User: How does this 68-residue minibinder sit on its target, the 3-methyladenine DNA glycosylase AlkD from Thermomonosporaceae?

Target: MDVEGEAARILAELRAQADPVRAEGEKRYLKSGLVHIGVPVPALRKVALPAVKSRPAREELVALAGTLWDVTEQGRPVHEARMAAIEVLVKRAALLEPRDVGLAERLIRDSASWVYVDQLAEKVVGALVVRHPDLAKVLDAWVADPYMWVRRTAVLALLAGVRTGDPDLDRIDRYGDALRGEREFFIRKALGWVLRELSKKDPEWVAAWVEPRVDALSGVTLREALRHLPPEAATRLKPAPRKGPRPKPAR

Starting binder: MKTYTLRFYWADNGKEEFRETTVTMSEASLLKFAIKFAKENGIPDSDFDDYVTDLLDFPQVYIDVEEV

Backbone model:
């Protein structure tokens, strides 16, 4: 693969599909300070994924993703280039090795937005941890990281095991207790999201985990955890609705 | 067909915001309704359905759903 040539082709094709009205709307929606071209995700996939349709070498994949992520215009990163980096990594995540968790960490620390973090967390980091279980020790450090997006990554990485039917119940339990007092909205939602997805496969475990913790969990986390429980359990455990605005939604 | 109360909670420039609405429809219709309602009312997460694929996928908004 000509990594620089493929990155240049991807950027050229994305720019040919520029939509300034959509770009402006995306900046408001994502609260983004990046350059936006205005290409929708389905169209972006059609541009980016051909670069990795023929299975690349691992080193070519890593270099392409890094090159795309680091694209700038007027001294600013480009949203669609970051999305393209994520799409090729997700498409070929099976080629990555434990040492590539360092690339994922770099991209997550640069992200400052759920739009990049969530895919990297579940589909890259989580995929690595499912294939390489010893790597899960990295999550134990990340769940205590001072940076909220790294803590959210540690939680959302656990989704991969939930979806494959081999959930890391020990880490879900430990991270759930470690994070249950956090006021960050995105942390409350991440924990709720993992419990919600787990409840689709193991509702009894989730109900048993939630029940002694009803008073300690945030309303966001609790309500998401209850969503797919049997109606009797969900009704018994559900908190009363708060009237008016919720205090301090997370960023 | 059931009746649902949807409660939307978010922050805008540090100010806490709230909207609620009551609707009668199928559970399967709630996602499209919530996206449309949020768009019509200036609620975040509303304008780009390629980022929102489930009623609980609203990253910048907490949505409480209650069957009445």
């Amino acid at each position: 693969m000509d990594v620089e040539g493929e990155a240049a082709r991807i950027l050229a094709e994305l720019r040919a599909q520029a939509d300034p009205v959509r770009a402006e709307g995306e900046k408001r929606y994502l609260k983004s300070g990046l350059v936006h071209i205005g290409v929708p995700v389905p169209a972006l996939r059609k541009v980016a994924l051909p670069a990795v349709k023929s299975r690349p070498a691992r080193e070519e994949l890593v270099a392409l993703a890094g090159t795309l992520w680091d694209v700038t215009e007027q001294g600013r990163p480009v949203h669609e280039a970051r999305m393209a980096a994520i799409e090729v990594l997700v498409k070929r995540a099976a080629l990555l090795e434990p040492r590539d968790v360092g690339l994922a960490e770099r991209l997550i620390r640069d992200s400052a937005s759920w739009v990049y973090v969530d895919q990297l967390a579940e589909k890259v980091v989580g995929a690595l941890v499912v294939r390489h279980p010893d790597l899960a020790k990295v999550l134990d450090a990340w769940v205590a990281d001072p940076y909220m997006w790294v803590r959210r990554t540690a939680v959302l990485a656990l989704l991969a095991g939930v979806r494959t039917g081999d959930p890391d119940l020990d880490r879900i339990d430990r991270y759930g207790d470690a994070l249950r007092g956090e006021r960050e909205f995105f942390i409350r939602k991440a924990l709720g999201w993992v419990l919600r997805e787990l409840s689709k496969k193991d509702p009894e475990w989730v109900a048993a985990w939630v029940e002694p913790r009803v008073d300690a969990l945030s309303g966001v986390t609790l309500r998401e955890a209850l969503r797919h429980l049997p109606p009797e359990a969900a009704t018994r455990l559900k908190p009363a609705p708060r009237k008016g605005p919720r205090p301090k939604p997370a960023r | 067909m059931k009746t649902y109360t949807l409660r939307f909670y978010w922050a805008d420039n540090g100010k806490e915001e709230f909207r609620e609405t009551t609707v009668t429809m199928s559970e399967a219709s709630l996602l499209k309704f919530a996206i449309k309602f949020a768009k019509e009312n200036g609620i975040p997460d509303s304008d780009f359905d390629d980022y929102v694929t489930d009623l609980l996928d609203f990253p910048q908004v907490y949505i409480d759903v209650e069957e009445v």

Reply: It sits mainly on a long loop. Binder F48 rests against target R22, G25, E26 and Y29, and binder D50 forms a salt bridge with target R22. Binder Y51 and P59 meet target W114, while binder L56 and Y62 lie against target arginines. All structures and binding effects here are predictions from modelled interfaces, not measurements. Each round changes one binder residue in the template, the best design so far.

User: Binder F58 hydrogen-bonds through its backbone to target K189. Is the F58→P variant going to bind worse?

Reply: Yes, it is predicted to bind worse, and no reliable pose emerges. Proline restricts the backbone and may distort the loop.

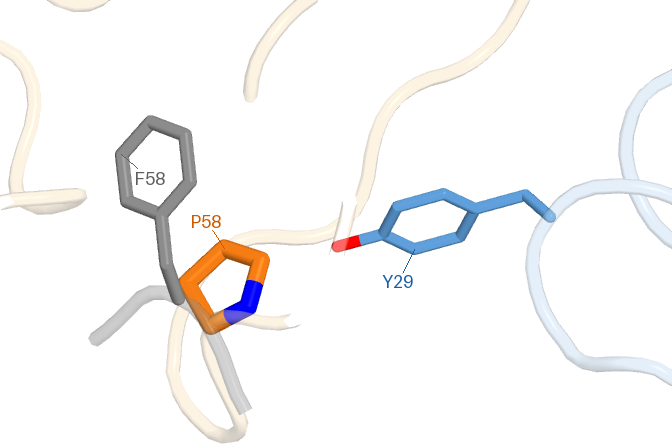
F58→P near target Y29, with the old side chain gray, the new one orange and target residues blue. Dashes in these pictures mark polar contacts in a single prediction; a bond that most other predictions lack is treated as absent in the text.

User: Binder W10, in strand 1, grazes target P249. Explain what W10→V does to binding.

Reply: It impairs predicted binding and leaves the placement uncertain. With so little target contact, the large ring may serve the binder's own fold.

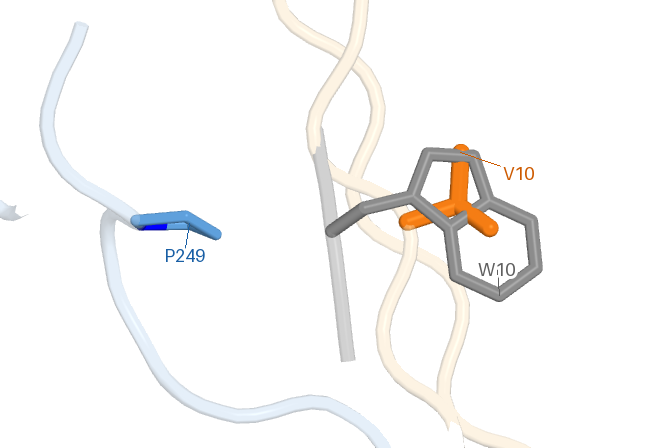
W10→V overlaid on the template's pose, near target P249.

User: Binder L56 lies against target R196 and R227. Is binding impaired by L56→E?

Reply: Not at all; predicted binding is greatly enhanced. The glutamate keeps both contacts, forms salt bridges with target R196 and K200, and hydrogen-bonds to target H228. Matching this basic patch probably outweighs repulsion from target E197 and the loss of binder Q60's hydrogen bond to target Y29. The template takes on E56.

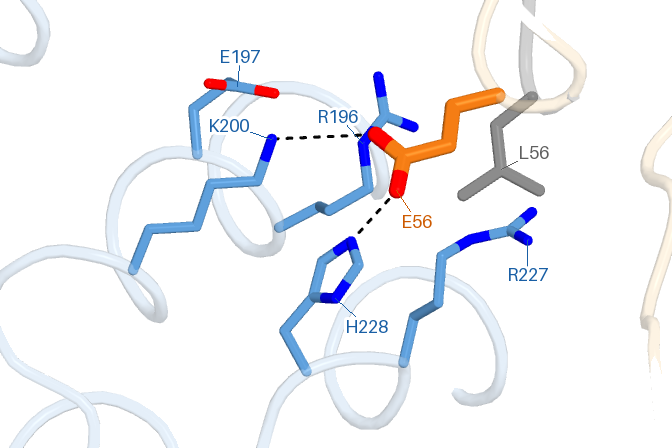
L56→E among target R196, E197, K200, R227 and H228.

User: In this template, binder F58 retains its backbone bond to target K189. Does F58→P bind worse here?

Reply: Yes, far worse in the prediction, with no dependable pose. Both backgrounds suggest that the loop needs a shape proline cannot adopt.

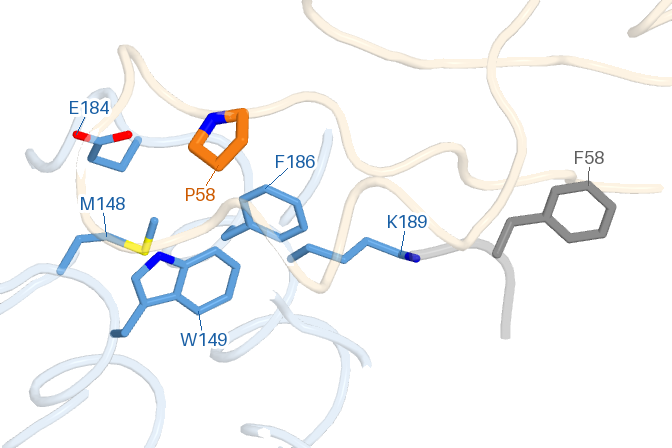
F58→P overlaid on the template's pose, near target W149, F186 and K189.

User: Binder W10 now brushes target F185. What does W10→M do?

Reply: It weakens modelled binding. Methionine keeps that faint contact, and binder Y51 gains one with target W114. Neither valine nor methionine replaces tryptophan well, which fits a structural role.

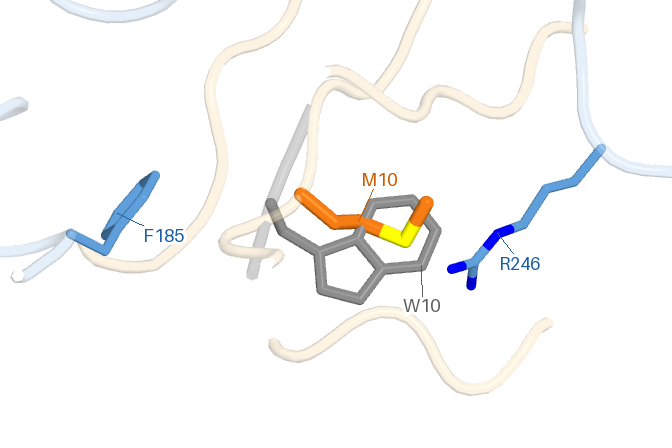
W10→M near target F185 and R246.

User: Binder F18, in strand 2, leans on target R242. Is binding impaired by F18→I?

Reply: Yes, predicted binding is impaired. Isoleucine hardly reaches that arginine, and binder E16 loses its salt bridge to target R188. A flat aromatic ring probably suits arginine better than a branched chain.

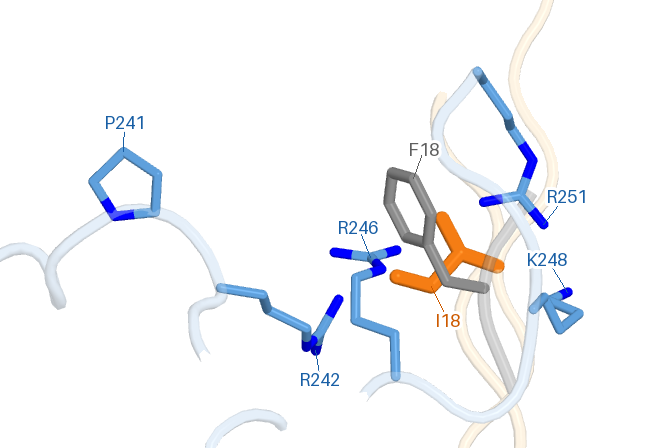
F18→I near target P241, R242 and R246.

User: Binder loop residue D45 makes only faint contact with target Y29. Will D45→V bind worse?

Reply: No, it is predicted to bind far better, and V45 joins the template. Valine's contact is just as faint. Elsewhere, binder Y9 gains a hydrogen bond to target R223, while binder Y51 loses one to target H79. The loop may settle differently, but the contacts do not clearly explain the gain.

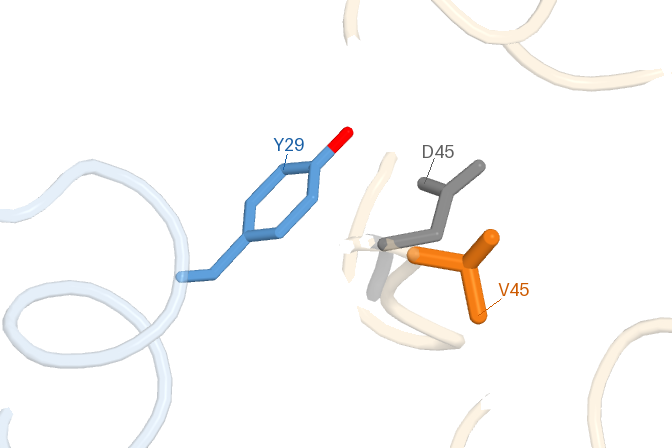
D45→V beside target Y29.

User: Binder G42, in the loop, has no consistent target contact. Explain what G42→Y does.

Reply: It sharply impairs computed binding. Tyrosine finds no steady partner either, although binder Y51 regains its bond to target H79. The loop may need backbone angles that favor glycine.

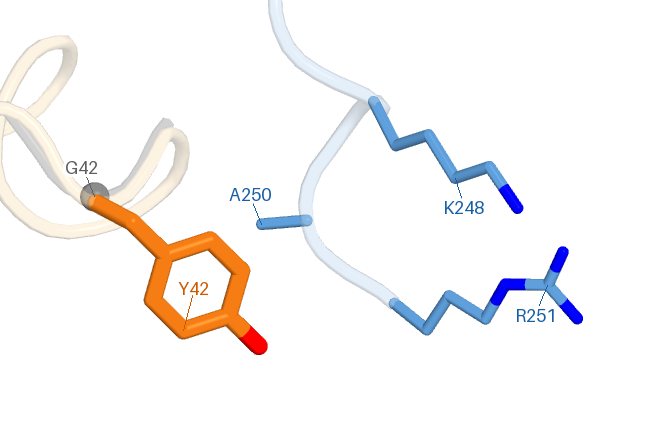
G42→Y with target K248, A250 and R251.

User: Binder Q60 now touches target Y29, W114 and F186, hydrogen-bonding to the Y29 backbone and to W114. Does Q60→L impair binding?

Reply: Yes, according to the prediction. Leucine keeps all three neighbors but neither bond, and binder V61 loses a backbone bond to target K189. Packing alone seems insufficient here.

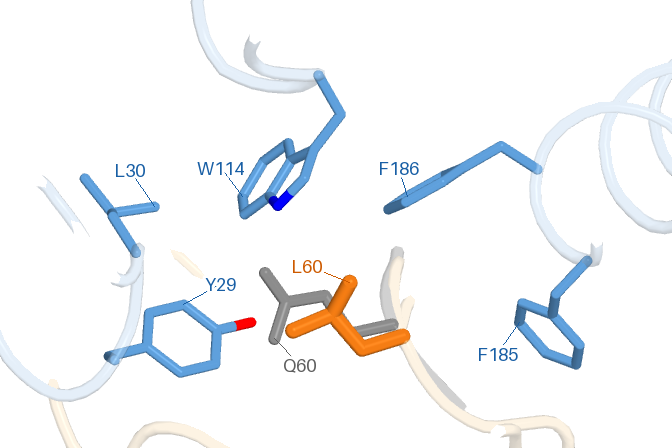
Q60→L among target Y29, W114 and F186.

User: Binder Y62, in strand 3, contacts target K189, V220, R223, E224 and R227. Is Y62→E going to bind worse?

Reply: No, it is expected to bind better. Glutamate forms salt bridges with target R223 and R227, and binder D64 also pairs with the latter. These attractions likely outweigh the like charge of target E224. E62 enters the template.

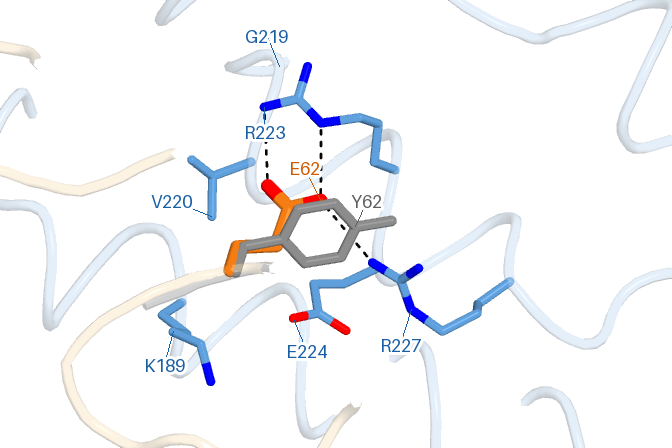
Y62→E facing target V220, R223, E224 and R227.

User: Next door, binder I63 makes a backbone hydrogen bond to target R227. What does I63→Y do?

Reply: It greatly weakens predicted binding. The bond survives, but binder E62 stops packing against target R223. The bulkier ring may disturb the binder's own packing.

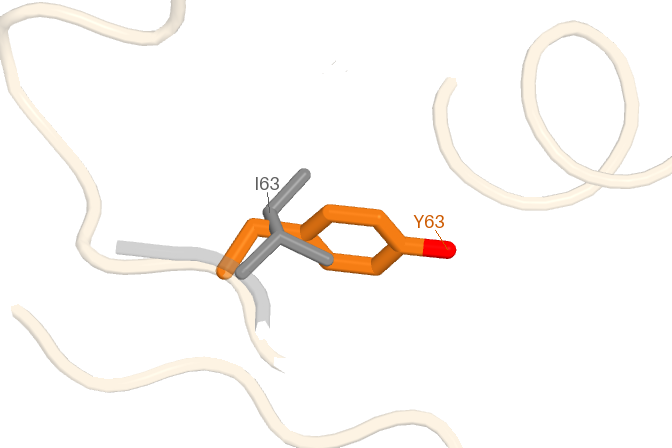
I63→Y, with no target residue near enough to draw.

User: Binder F48 rests on target R22, G25 and E26. Is binding impaired by F48→Y?

Reply: No, predicted binding is about preserved, and the template keeps F48. Tyrosine loses target G25 but holds the other two, so either ring seems to serve.

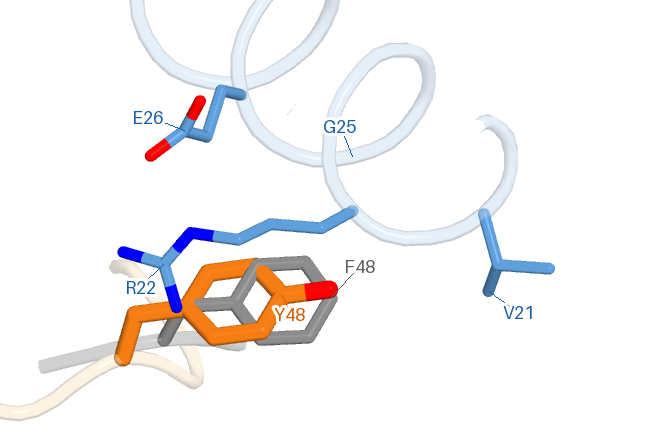
F48→Y against target R22, G25 and E26.

User: Binder E16, in strand 2, forms a salt bridge with target R188. Will E16→M bind worse?

Reply: No, about equally in the prediction, so E16 stays. Methionine instead contacts target F185 and makes a backbone bond to target R242, apparently an even trade.

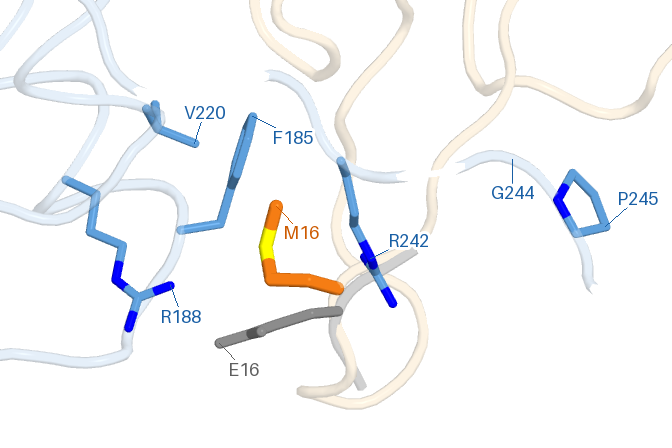
E16→M near target F185, R188 and R242.

User: Binder Y9, in strand 1, lies against target R223. Explain what Y9→E does.

Reply: It impairs modelled binding, despite a salt bridge to that arginine and contact with target V220. Binder R7 loses target P241, and binder Q60 loses target F186. The added charge may not repay the lost packing.

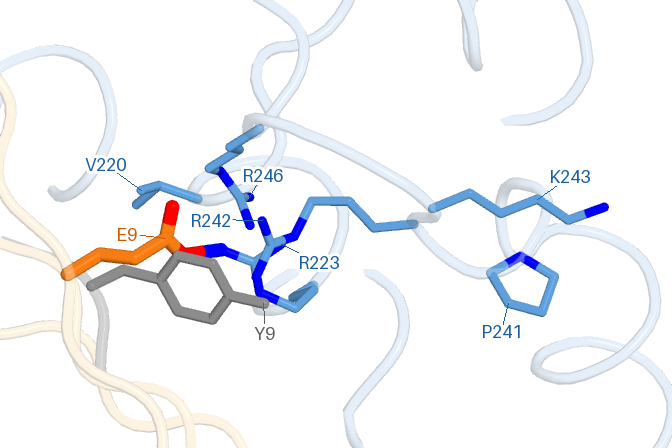
Y9→E near target V220, R223 and P241.

User: Binder loop residue P44 skims target Y29. Does P44→I impair binding?

Reply: Yes, predicted binding drops steeply. Isoleucine sits more fully against that tyrosine, but binder Q60 stops packing there. Proline's rigidity may organize this stretch of loop.

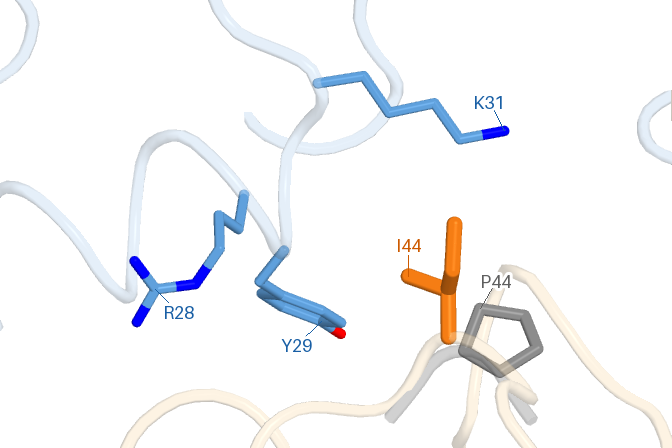
P44→I beside target R28, Y29 and K31.

User: Binder A11, in strand 1, sits against target F185. Is A11→L going to bind worse?

Reply: Yes, it is computed to bind far worse. Leucine touches the same residue, so the contacts offer no clear cause. There may be room only for a small side chain.

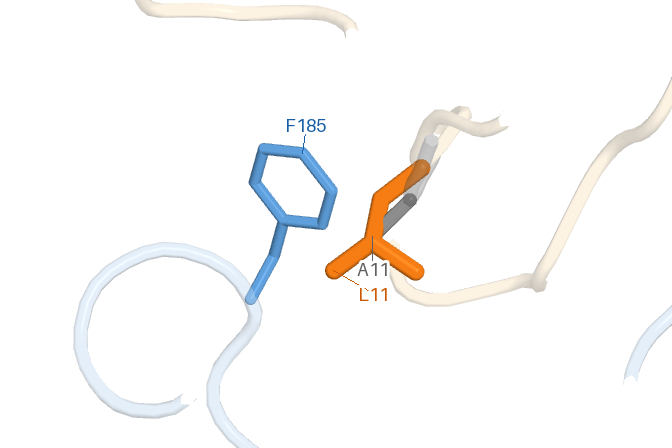
A11→L against target F185.

User: Binder V61, at the loop's end, lightly touches target F185 and K189. What does V61→Y do?

Reply: It strongly impairs predicted binding. Tyrosine's contacts stay marginal, and binder Q60 loses its hydrogen bond to target W114. The extra bulk may shift its neighbors.

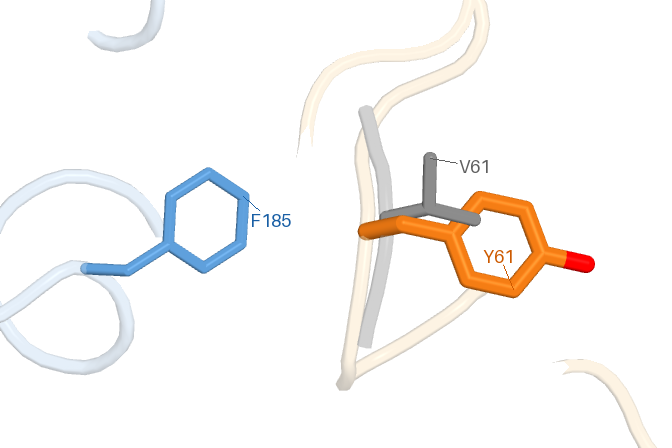
V61→Y near target F185.

User: Binder Q60 still hydrogen-bonds to target W114 and the target Y29 backbone. Is binding impaired by Q60→D?

Reply: Yes, it is predicted to be impaired. Aspartate hydrogen-bonds to target Y29 and touches target F186, but loses target W114. Together with leucine, this suggests that both glutamine's reach and its amide matter.

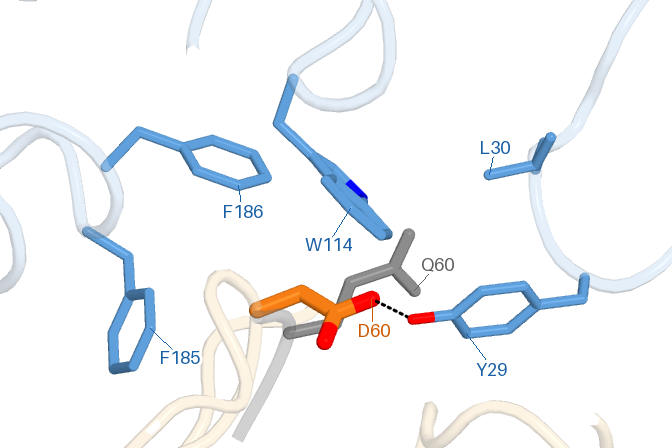
Q60→D among target Y29, W114 and F186.

User: Which design ranks best overall?

Reply: The template carrying L56→E, D45→V and Y62→E. It is predicted to bind far better than the start, with a confidently modelled interface.

Final binder: MKTYTLRFYWADNGKEEFRETTVTMSEASLLKFAIKFAKENGIPVSDFDDYVTDLEDFPQVEIDVEEV

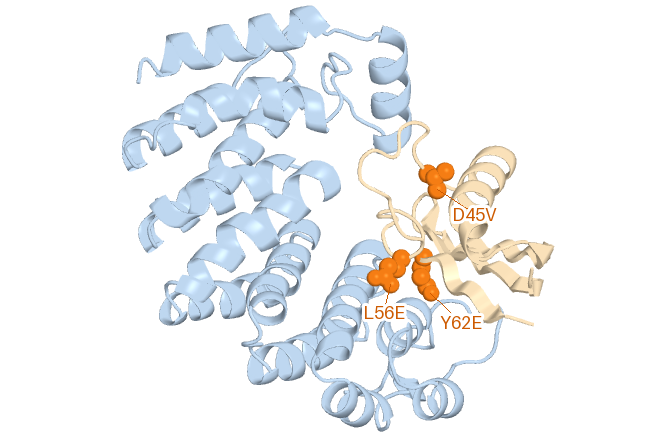
The final complex, with the target pale blue, the binder pale orange and the changed side chains as orange spheres.

User: What does this target want from a binder?

Reply: The predictions favor acidic side chains facing its basic helices: binder E56 against target R196 and K200, and binder E62 and D64 by target R223 and R227. They also favor binder Q60 linking target Y29 and W114, and aromatic rings at binder positions 9 and 18 against target R223 and R242. Binder position 48 accepts phenylalanine or tyrosine, and 16 accepts glutamate or methionine.

Binder residues with little direct contact matter too, with valine preferred to aspartate at 45, and W10, G42 and P44 worth keeping. The predictions argue against proline at binder position 58, larger side chains at 11, 61 and 63, and assuming that every new salt bridge helps.